# Fitting a helical minibinder to an HxlR-type protein

How could a small binder cover a greasy surface while also satisfying the charges beside it? That was the problem posed by this site on an HTH hxlR-type domain-containing protein from Alphaproteobacteria. Its helices displayed aliphatic and aromatic side chains, which favor burial, close to arginine and lysine, which need water or a polar partner.

Target sequence: MEVSPALTDPTNPMHADCPGRDVFKLITGRWTLLILWSLKSGTLRFFQIRDQVEGVSERVLSSALKDLCRHGLISRHVEPSVPPKVSYSLTPCGAGLLDVMGQITGWIASELDTIEAAKRRYDES

Starting minibinder, 64 residues: SPRTTKALQPVFSALISVFFNLQKRAAREAGIDEDEGVDEKLRAALDALDAANENYDRVLDEES

A model of the two together, with the target as the first chain:
């Protein structure tokens, strides 16, 4: 729910000079959720991802896919055919991010009535 | 710091909005929900995410 880690901890994703900042920047990047979302249904080729991610250039998509692979959120597969076929799929880590996001939106939807009732009681007291 | 914490809120809000609108677009494509403007709302959320991230990065750099 909250993202309020200690800012003096080197492993803290909000620390300016730590690996956590790089991870935070990646997962909040414009293209990350779009690319991961496109891979929910299974393995896709580069052009299939490009077609589902509206507005992304091939240069930007190539760079984003490299970053996601480098951080372990997706896997790159090479089928040894002629010519070789390259495709991408979610790793457990990448799928885990989508799952966390879904849990947040799901919690909001399930608790909305309860939260609104509590607000009304507070405001009427 | 209070300044960096404050700059984080829009990043989180925009990220949740992006994911919410992705779910809504998927529901439209599955025929579960009628969608008026989900494509525009998703685009706006992505633009907001970009802007919030740029501001957060600037705030972090200024405090380092």
């Amino acid at each position: 729910m909250e993202v309020s880690p200690a800012l003096t901890d080197p492993t803290n994703p909000m620390h300016a000079d730590c690996p956590g900042r790089d991870v935070f920047k990646l997962i909040t990047g414009r293209w990350t959720l779009l690319i991961l979302w496109s891979l929910k249904s299974g393995t896709l080729r580069f052009f299939q991802i490009r077609d589902q991610v509206e507005g992304v250039s091939e240069r930007v998509l190539s760079s984003a896919l490299k970053d996601l692979c480098r951080h372990g959120l997706i896997s790159r597969h090479v089928e040894p055919s002629v010519p070789p076929k390259v495709s991408y799929s979610l790793t457990p880590c990448g799928a885990g991010l989508l799952d966390v996001m879904g849990q947040i939106t799901g919690w909001i939807a399930s608790e909305l009535d309860t939260i609104e009732a509590a607000k009304r009681r507070y405001d009427e007291s | 710091s209070p300044r960096t914490t404050k700059a984080l809120q829009p990043v989180f809000s925009a990220l949740i909005s992006v994911f919410f609108n992705l779910q809504k677009r998927a529901a439209r494509e599955a025929g579960i929900d009628e969608d008026e403007g989900v494509d525009e709302k998703l685009r706006a959320a992505l633009d907001a995410l970009d802007a919030a991230n740029e501001n957060y990065d600037r705030v972090l750099d200024e405090e380092s």

In the starting model, the binder's first helix lay along target Phe24, Leu33, Trp37 and Met101, while its second presented aspartates to target Arg21, Lys25 and Arg30. All structures and binding changes here were computed from predicted interfaces, not measured. Each design was made from the best so far, called the incumbent, and compared with it.

## L8I and L15H

On the binder's first helix, Leu8 touched target Phe24, and Leu15 lay against target Thr28, Leu33 and Met101. Upon these substitutions, the complex was predicted to form far less readily. No reliable pose emerged. Polar histidine may have suited that largely nonpolar patch poorly, though L8I could also have contributed.

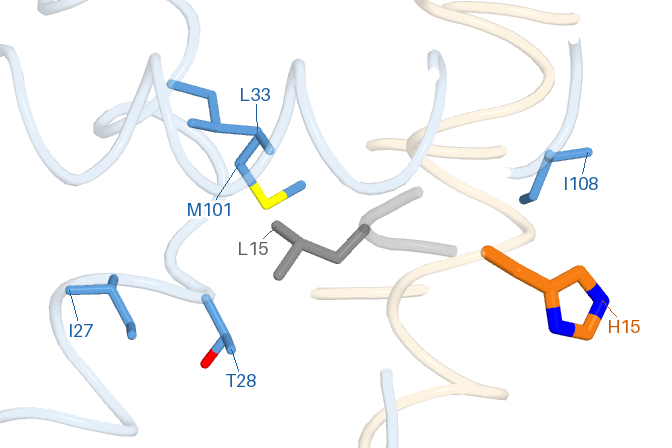
L15H overlaid on the earlier pose, with the old side chain gray, the new one orange, and target residues including Thr28, Leu33 and Met101 blue. Each close-up shows one of several predicted models, with close polar atoms joined by dashes; the text follows the consensus of the predictions, so the two can differ.

## L15Q and L60H

Binder Leu15 now became glutamine, and Leu60, which met target Arg21 from the second helix, became histidine. In this form, the binder was expected to hold the target far more loosely, and it could not be placed with confidence. A second polar replacement had fared badly at position 15, suggesting a need for hydrophobic character there.

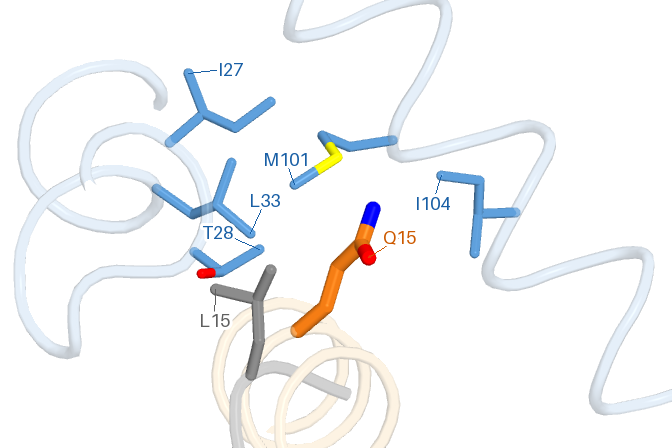
L15Q among target Ile27, Thr28, Leu33, Met101 and Ile104.

## D47F and Y56A

On the second helix, binder Asp47 formed a salt bridge with target Arg30, while Tyr56 covered target Met14 and Phe24. The prediction for this pair was a large setback. The binding geometry was left uncertain, but removing a charge partner and an aromatic surface together plausibly cost that helix its grip.

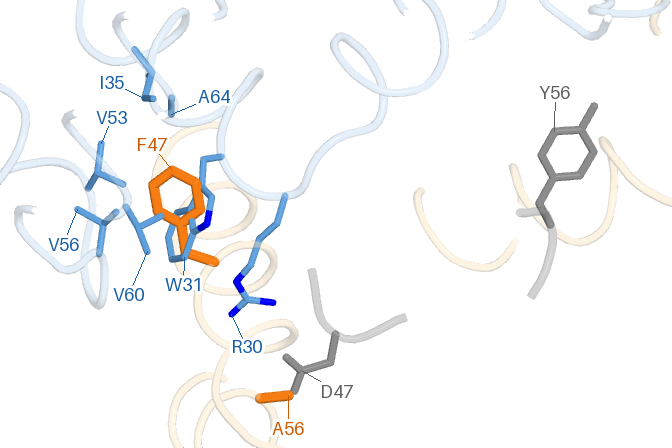
Y56A and D47F overlaid on the earlier pose, with target residues including Arg30, Trp31 and Ile35.

## L15M and L60M

Methionine replaced both binder Leu15, beside target Thr28, Leu33 and Met101, and binder Leu60, beside target Arg21. When these entered the incumbent, predicted binding improved, and both were carried forward.

Met15 kept target Thr28 and Met101 but left Leu33, while Met60 reached target Met14 as well as Arg21. Binder Leu46 lost a backbone hydrogen bond to target Arg30. Methionine is flexible yet nonpolar, which may have allowed a better fit, although neither substitution could be credited alone.

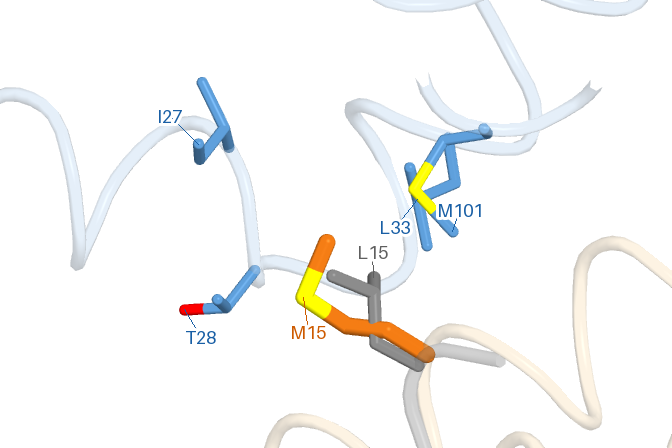
L15M beside target Ile27, Thr28, Leu33 and Met101.

## V11W and L49T

Binder Val11 and Leu49 approached target Thr28 from different helices, with Val11 also touching target Phe24. The computed consequence for complex formation was a large loss, without a dependable pose. Tryptophan may have been too bulky for the space, and threonine offered less nonpolar surface than leucine.

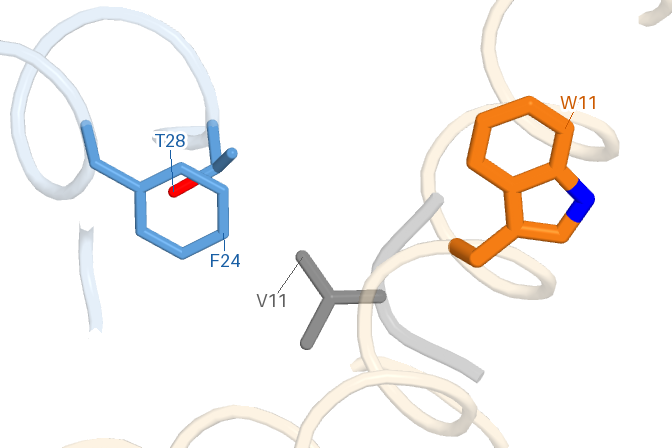
V11W overlaid on the earlier pose near target Phe24 and Thr28.

## F12M and D57N

In the incumbent, Phe12 rested on target Phe24, and Asp57 paired with target Arg21. With these substitutions, the modelled complex formed less readily.

Met12 still touched target Phe24, and binder Leu22 gained target Leu34. Asn57 hydrogen-bonded to target Arg21 and leaned on Lys25. Neutral hydrogen bonds may have been a poor exchange for a salt bridge, though the missing aromatic ring was another candidate.

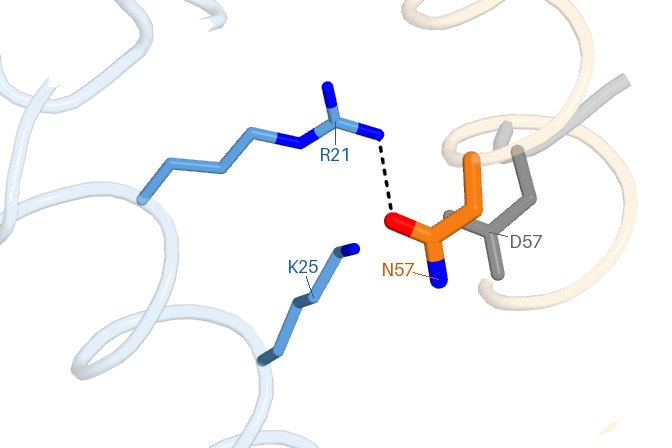
D57N with target Arg21 and Lys25.

## F12L and L49F

This design removed a ring from binder position 12, against target Phe24, and added one at 49, against target Thr28. The resulting binder was predicted to bind far more loosely. No trustworthy arrangement was found, so lost aromatic packing could not be distinguished from new crowding.

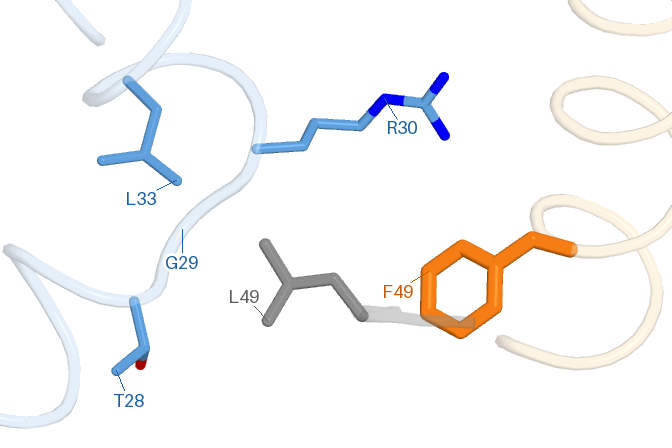
L49F overlaid on the earlier pose near target Thr28, Gly29, Arg30 and Leu33.

## L8A and M60Y

Binder Leu8, on target Phe24, shrank to alanine, while Met60, on target Met14 and Arg21, became tyrosine. The computed verdict was an improvement, and this design became the incumbent.

Ala8 touched target Met14 and Phe24. Tyr60 lay against target Ala16 and Arg21 and hydrogen-bonded to the Ala16 backbone. Elsewhere, binder Met15 gained target Ile27 and binder Tyr56 gained target Lys25, while binder Asn53 lost a hydrogen bond to target Thr28. Tyrosine may have anchored the target loop, or alanine may have let the helix settle closer.

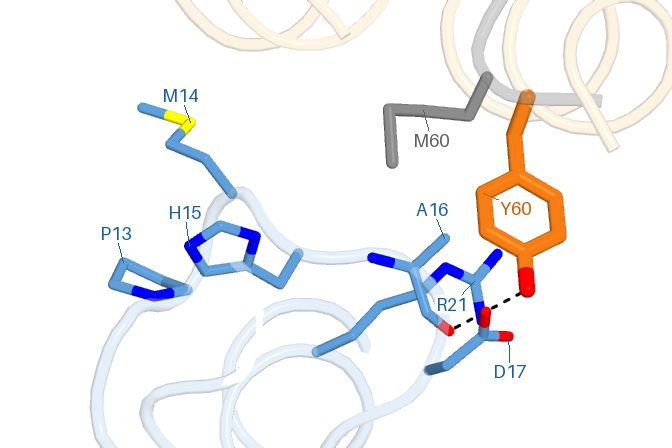
M60Y with target residues including Met14, Ala16 and Arg21.

## T4D and L22M

On the first helix, binder Thr4 only grazed target Met14, and Leu22 contacted target Trp37. When the pair was introduced, predicted binding declined sharply. With no convincing pose, contacts could not show whether the added charge or the longer side chain was responsible.

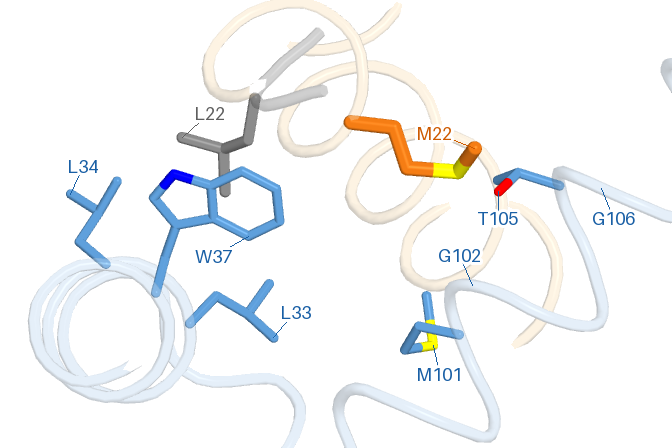
L22M overlaid on the earlier pose, with target residues including Leu33, Leu34 and Trp37.

## L49F and D57E

Binder Leu49 touched target Thr28 and Arg30, while Asp57 bridged to target Arg21 and Lys25. Enlarging both brought a large predicted loss in complex formation.

Phe49 kept only target Thr28. Glu57 retained the salt bridge to target Arg21 but merely rested against Lys25. Binder Asp47 also lost its bridge to target Arg30, and binder Met15 and Tyr56 lost packing. The extra bulk may have pushed charge pairs out of alignment.

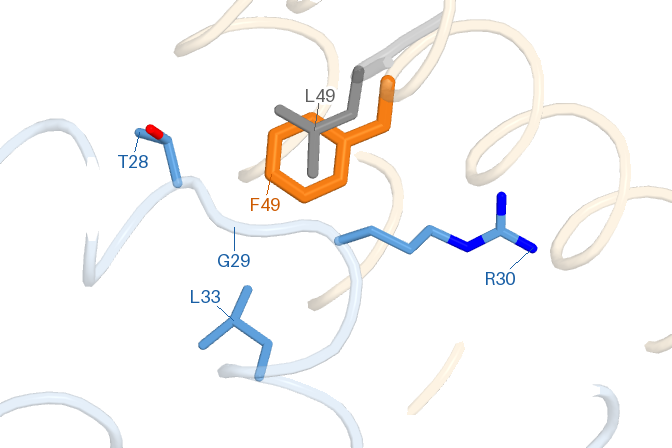
L49F beside target Thr28, Gly29, Arg30 and Leu33.

## I16A and Q23L

Binder Ile16 sat against target Met101 and Ile104. Further along the helix, Gln23 lay on target Trp37 and hydrogen-bonded to target Thr105. Upon substitution, the complex was expected to form far less readily, and its geometry was unresolved. Alanine probably left a gap, and leucine's side chain could not supply the hydrogen bond.

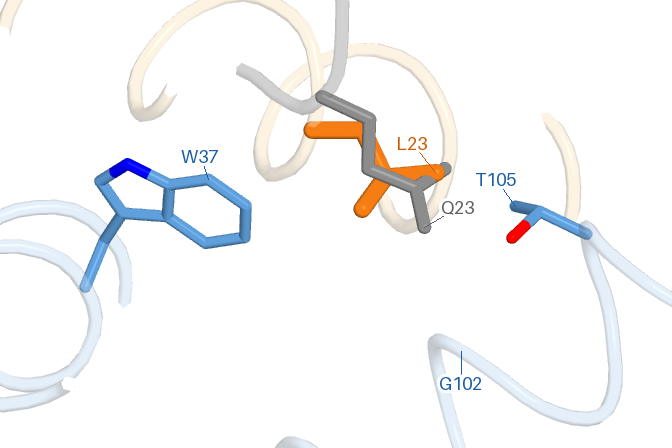
Q23L overlaid on the earlier pose near target Trp37, Gly102 and Thr105.

## L22H and Q23E

Binder Leu22 and Gln23 both contacted target Trp37. Once they were replaced, the binder was predicted to hold far more loosely, with no clear placement. Burying histidine and a charged glutamate beside that ring would probably have carried a cost in lost hydration.

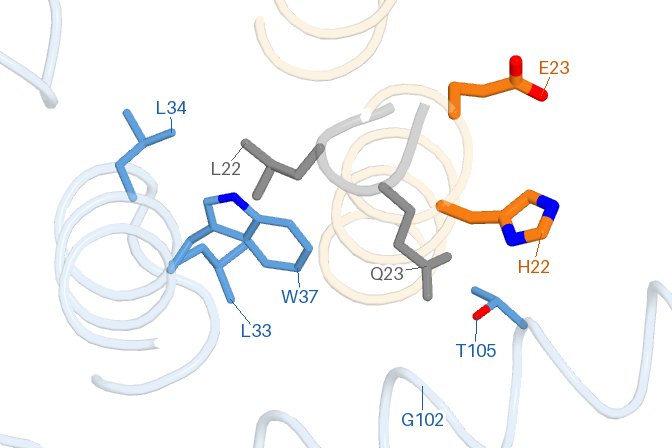
L22H and Q23E overlaid on the earlier pose, with target residues including Leu34, Trp37 and Thr105.

## F19M and L46F

Binder Phe19 nestled among target Trp37, Leu98, Met101 and Gly102, while Leu46 met target Arg30 and Leu34. In the model, this design amounted to a major setback.

Met19 no longer reached target Gly102, whereas Phe46 kept leucine's partners. Binder Met15 lost target Ile27, and binder Asp47 lost its bridge to target Arg30. Glycine leaves a hollow on a helix surface, which phenylalanine may have filled better, though bulk at position 46 could also have interfered.

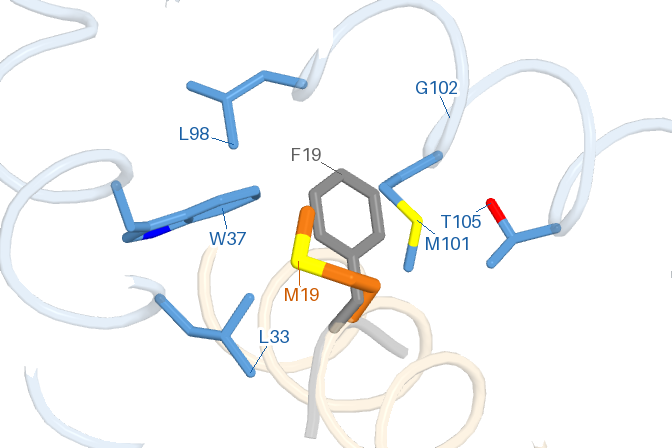
F19M among target residues including Trp37, Leu98, Met101 and Gly102.

## F12L and Q23M

Binder Phe12 now touched target Met14 and Phe24, and Gln23 still engaged target Trp37 and Thr105. When these substitutions entered the incumbent, computed binding fell steeply. No pose was well supported. Methionine resembled glutamine in length but lacked its amide, again hinting that the hydrogen bond mattered, although F12L clouded the comparison.

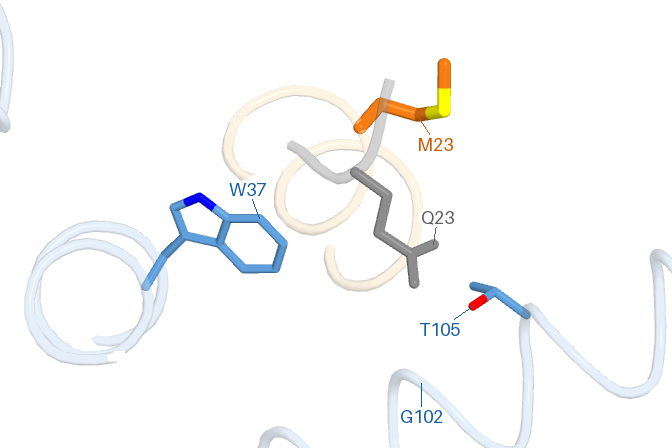
Q23M overlaid on the earlier pose near target Trp37, Gly102 and Thr105.

## Y56K and D57E

Binder Tyr56 lay against target Phe24 and Lys25, and Asp57 paired with target Arg21 and Lys25. The predicted effect on complex formation was a heavy loss, leaving no credible pose. The new lysine may have been repelled by this basic patch, while glutamate's extra length may have strained the salt bridges.

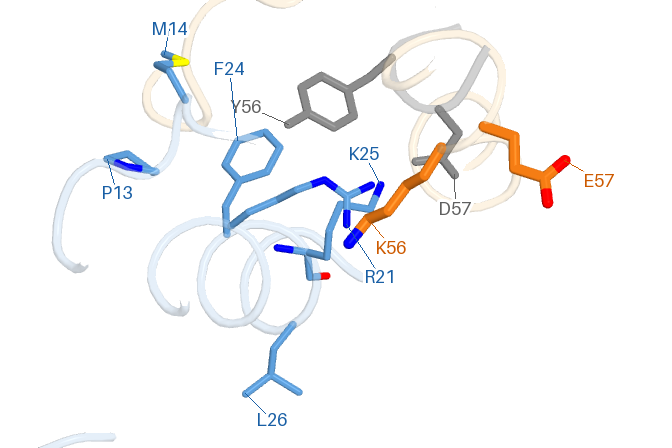
Y56K and D57E overlaid on the earlier pose, with target residues including Arg21, Phe24 and Lys25.

## F20M and L22I

On the first helix, binder Phe20 scarcely reached target Thr105, and Leu22 touched target Trp37. Upon these substitutions, the complex was predicted to form more readily, and both were kept.

Met20 settled against target Thr105 and Ile108, while Ile22 contacted target Leu33, Leu34 and Trp37. Binder Ala26 gained target Trp37, though binder Val18 and Leu49 lost target Leu33 and Arg30, respectively. A flexible chain and a differently branched one seemingly matched this nonpolar surface better, but their contributions were not separated.

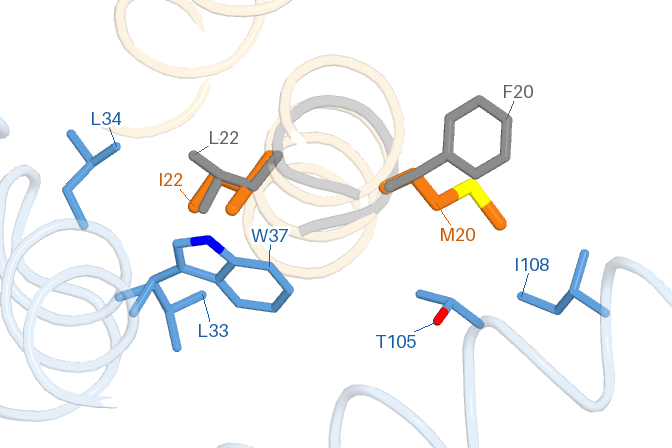
L22I and F20M with target Leu33, Leu34, Trp37, Thr105 and Ile108.

## Q23Y and D47Q

Binder Gln23 supplied the hydrogen bond to target Thr105, and Asp47 the salt bridge to target Arg30. With both replaced, the binder was expected to attach far more loosely, and its position was uncertain. Tyrosine was perhaps too large to reproduce the former interaction, and glutamine lacked the charge for the latter.

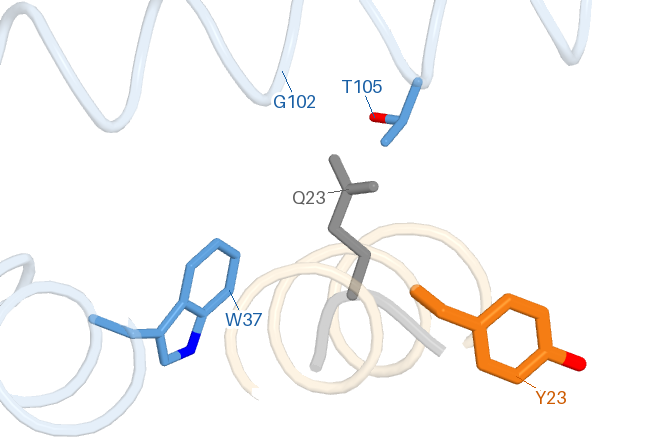
Q23Y overlaid on the earlier pose near target Trp37, Gly102 and Thr105.

## F19W and I22L

Binder Phe19 was surrounded by target Leu33, Trp37, Leu98, Met101, Gly102 and Thr105, while Ile22 met target Leu33, Leu34 and Trp37. The modelled result was a severe setback.

Trp19 lost target Gly102, and neither new residue touched target Leu33. Packing shifted elsewhere, and binder Asp47 lost its bridge to target Arg30. The larger ring may have seated less deeply, although reverting position 22 could have shared the blame.

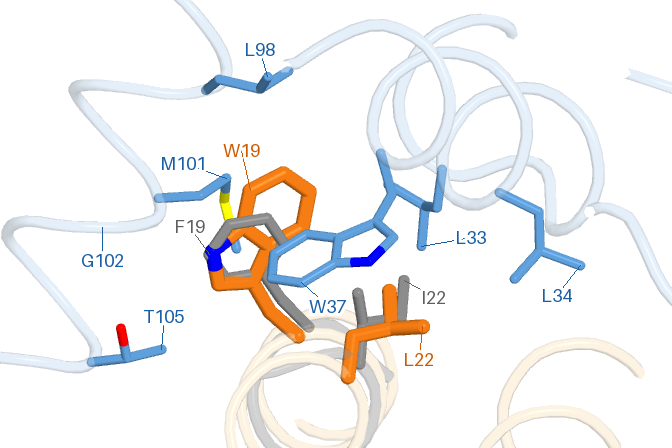
F19W and I22L among target residues including Leu33, Trp37, Met101 and Gly102.

## F12L and D47Y

Binder Phe12 covered target Met14 and Phe24, and Asp47 paired with target Arg30. When leucine and tyrosine were introduced, predicted binding declined greatly, with no reliable structure. Every design lacking that ring or that charge had lost ground, suggesting that both were useful, though neither was changed alone.

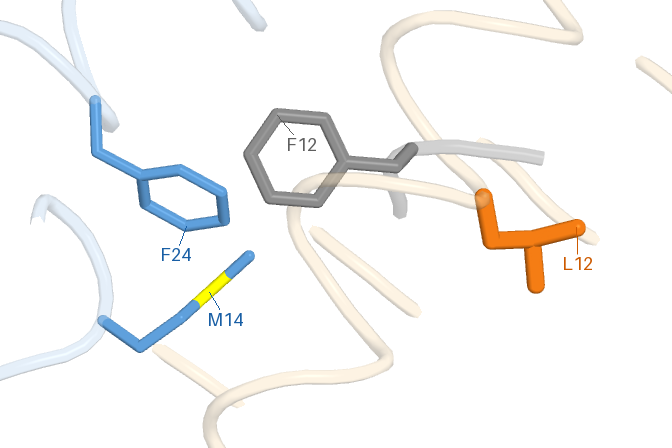
F12L overlaid on the earlier pose near target Met14 and Phe24.

## What the predictions favored

The best design carried L8A, L15M, F20M, L22I and L60Y, the last by way of methionine. It was predicted to bind far better than the start, with a confidently modelled interface.

Final sequence: SPRTTKAAQPVFSAMISVFMNIQKRAAREAGIDEDEGVDEKLRAALDALDAANENYDRVYDEES

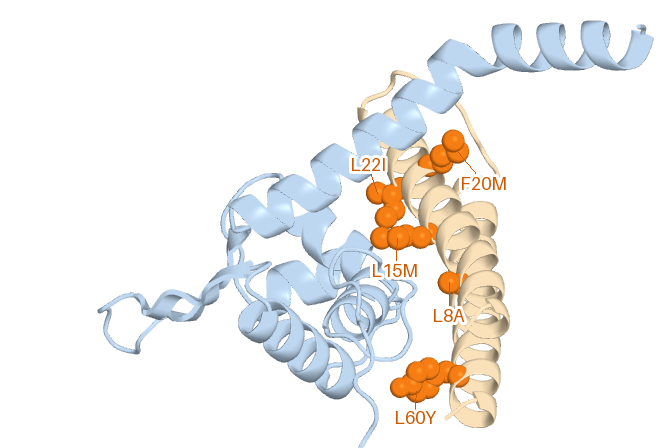
The whole final complex, with the target pale blue, the binder pale orange and side chains differing from the start as orange spheres.

Because substitutions came in pairs, preferences at single positions remained inferences. On the binder's first helix, the predictions favored closely fitted nonpolar side chains: Ala8, Val11 and Phe12 around target Phe24, Met15 by target Met101, Phe19 over target Gly102, Met20 toward target Ile108, and Ile22 against target Leu33 and Trp37. Binder Gln23 added a neutral amide for target Thr105.

On the second helix, they favored aspartates at 47 and 57, facing target Arg30 and the Arg21 and Lys25 pair, with tyrosines at 56 for target Phe24 and at 60 for the target Ala16 backbone. Binder Asp50 and Asn53 also made polar contacts but were never varied.

The predictions argued against polar residues at binder positions 15 and 22, added bulk at 11, 46 and 49, resizing Phe19, replacing Gln23, and giving up the rings at 12 and 56 or the salt bridges.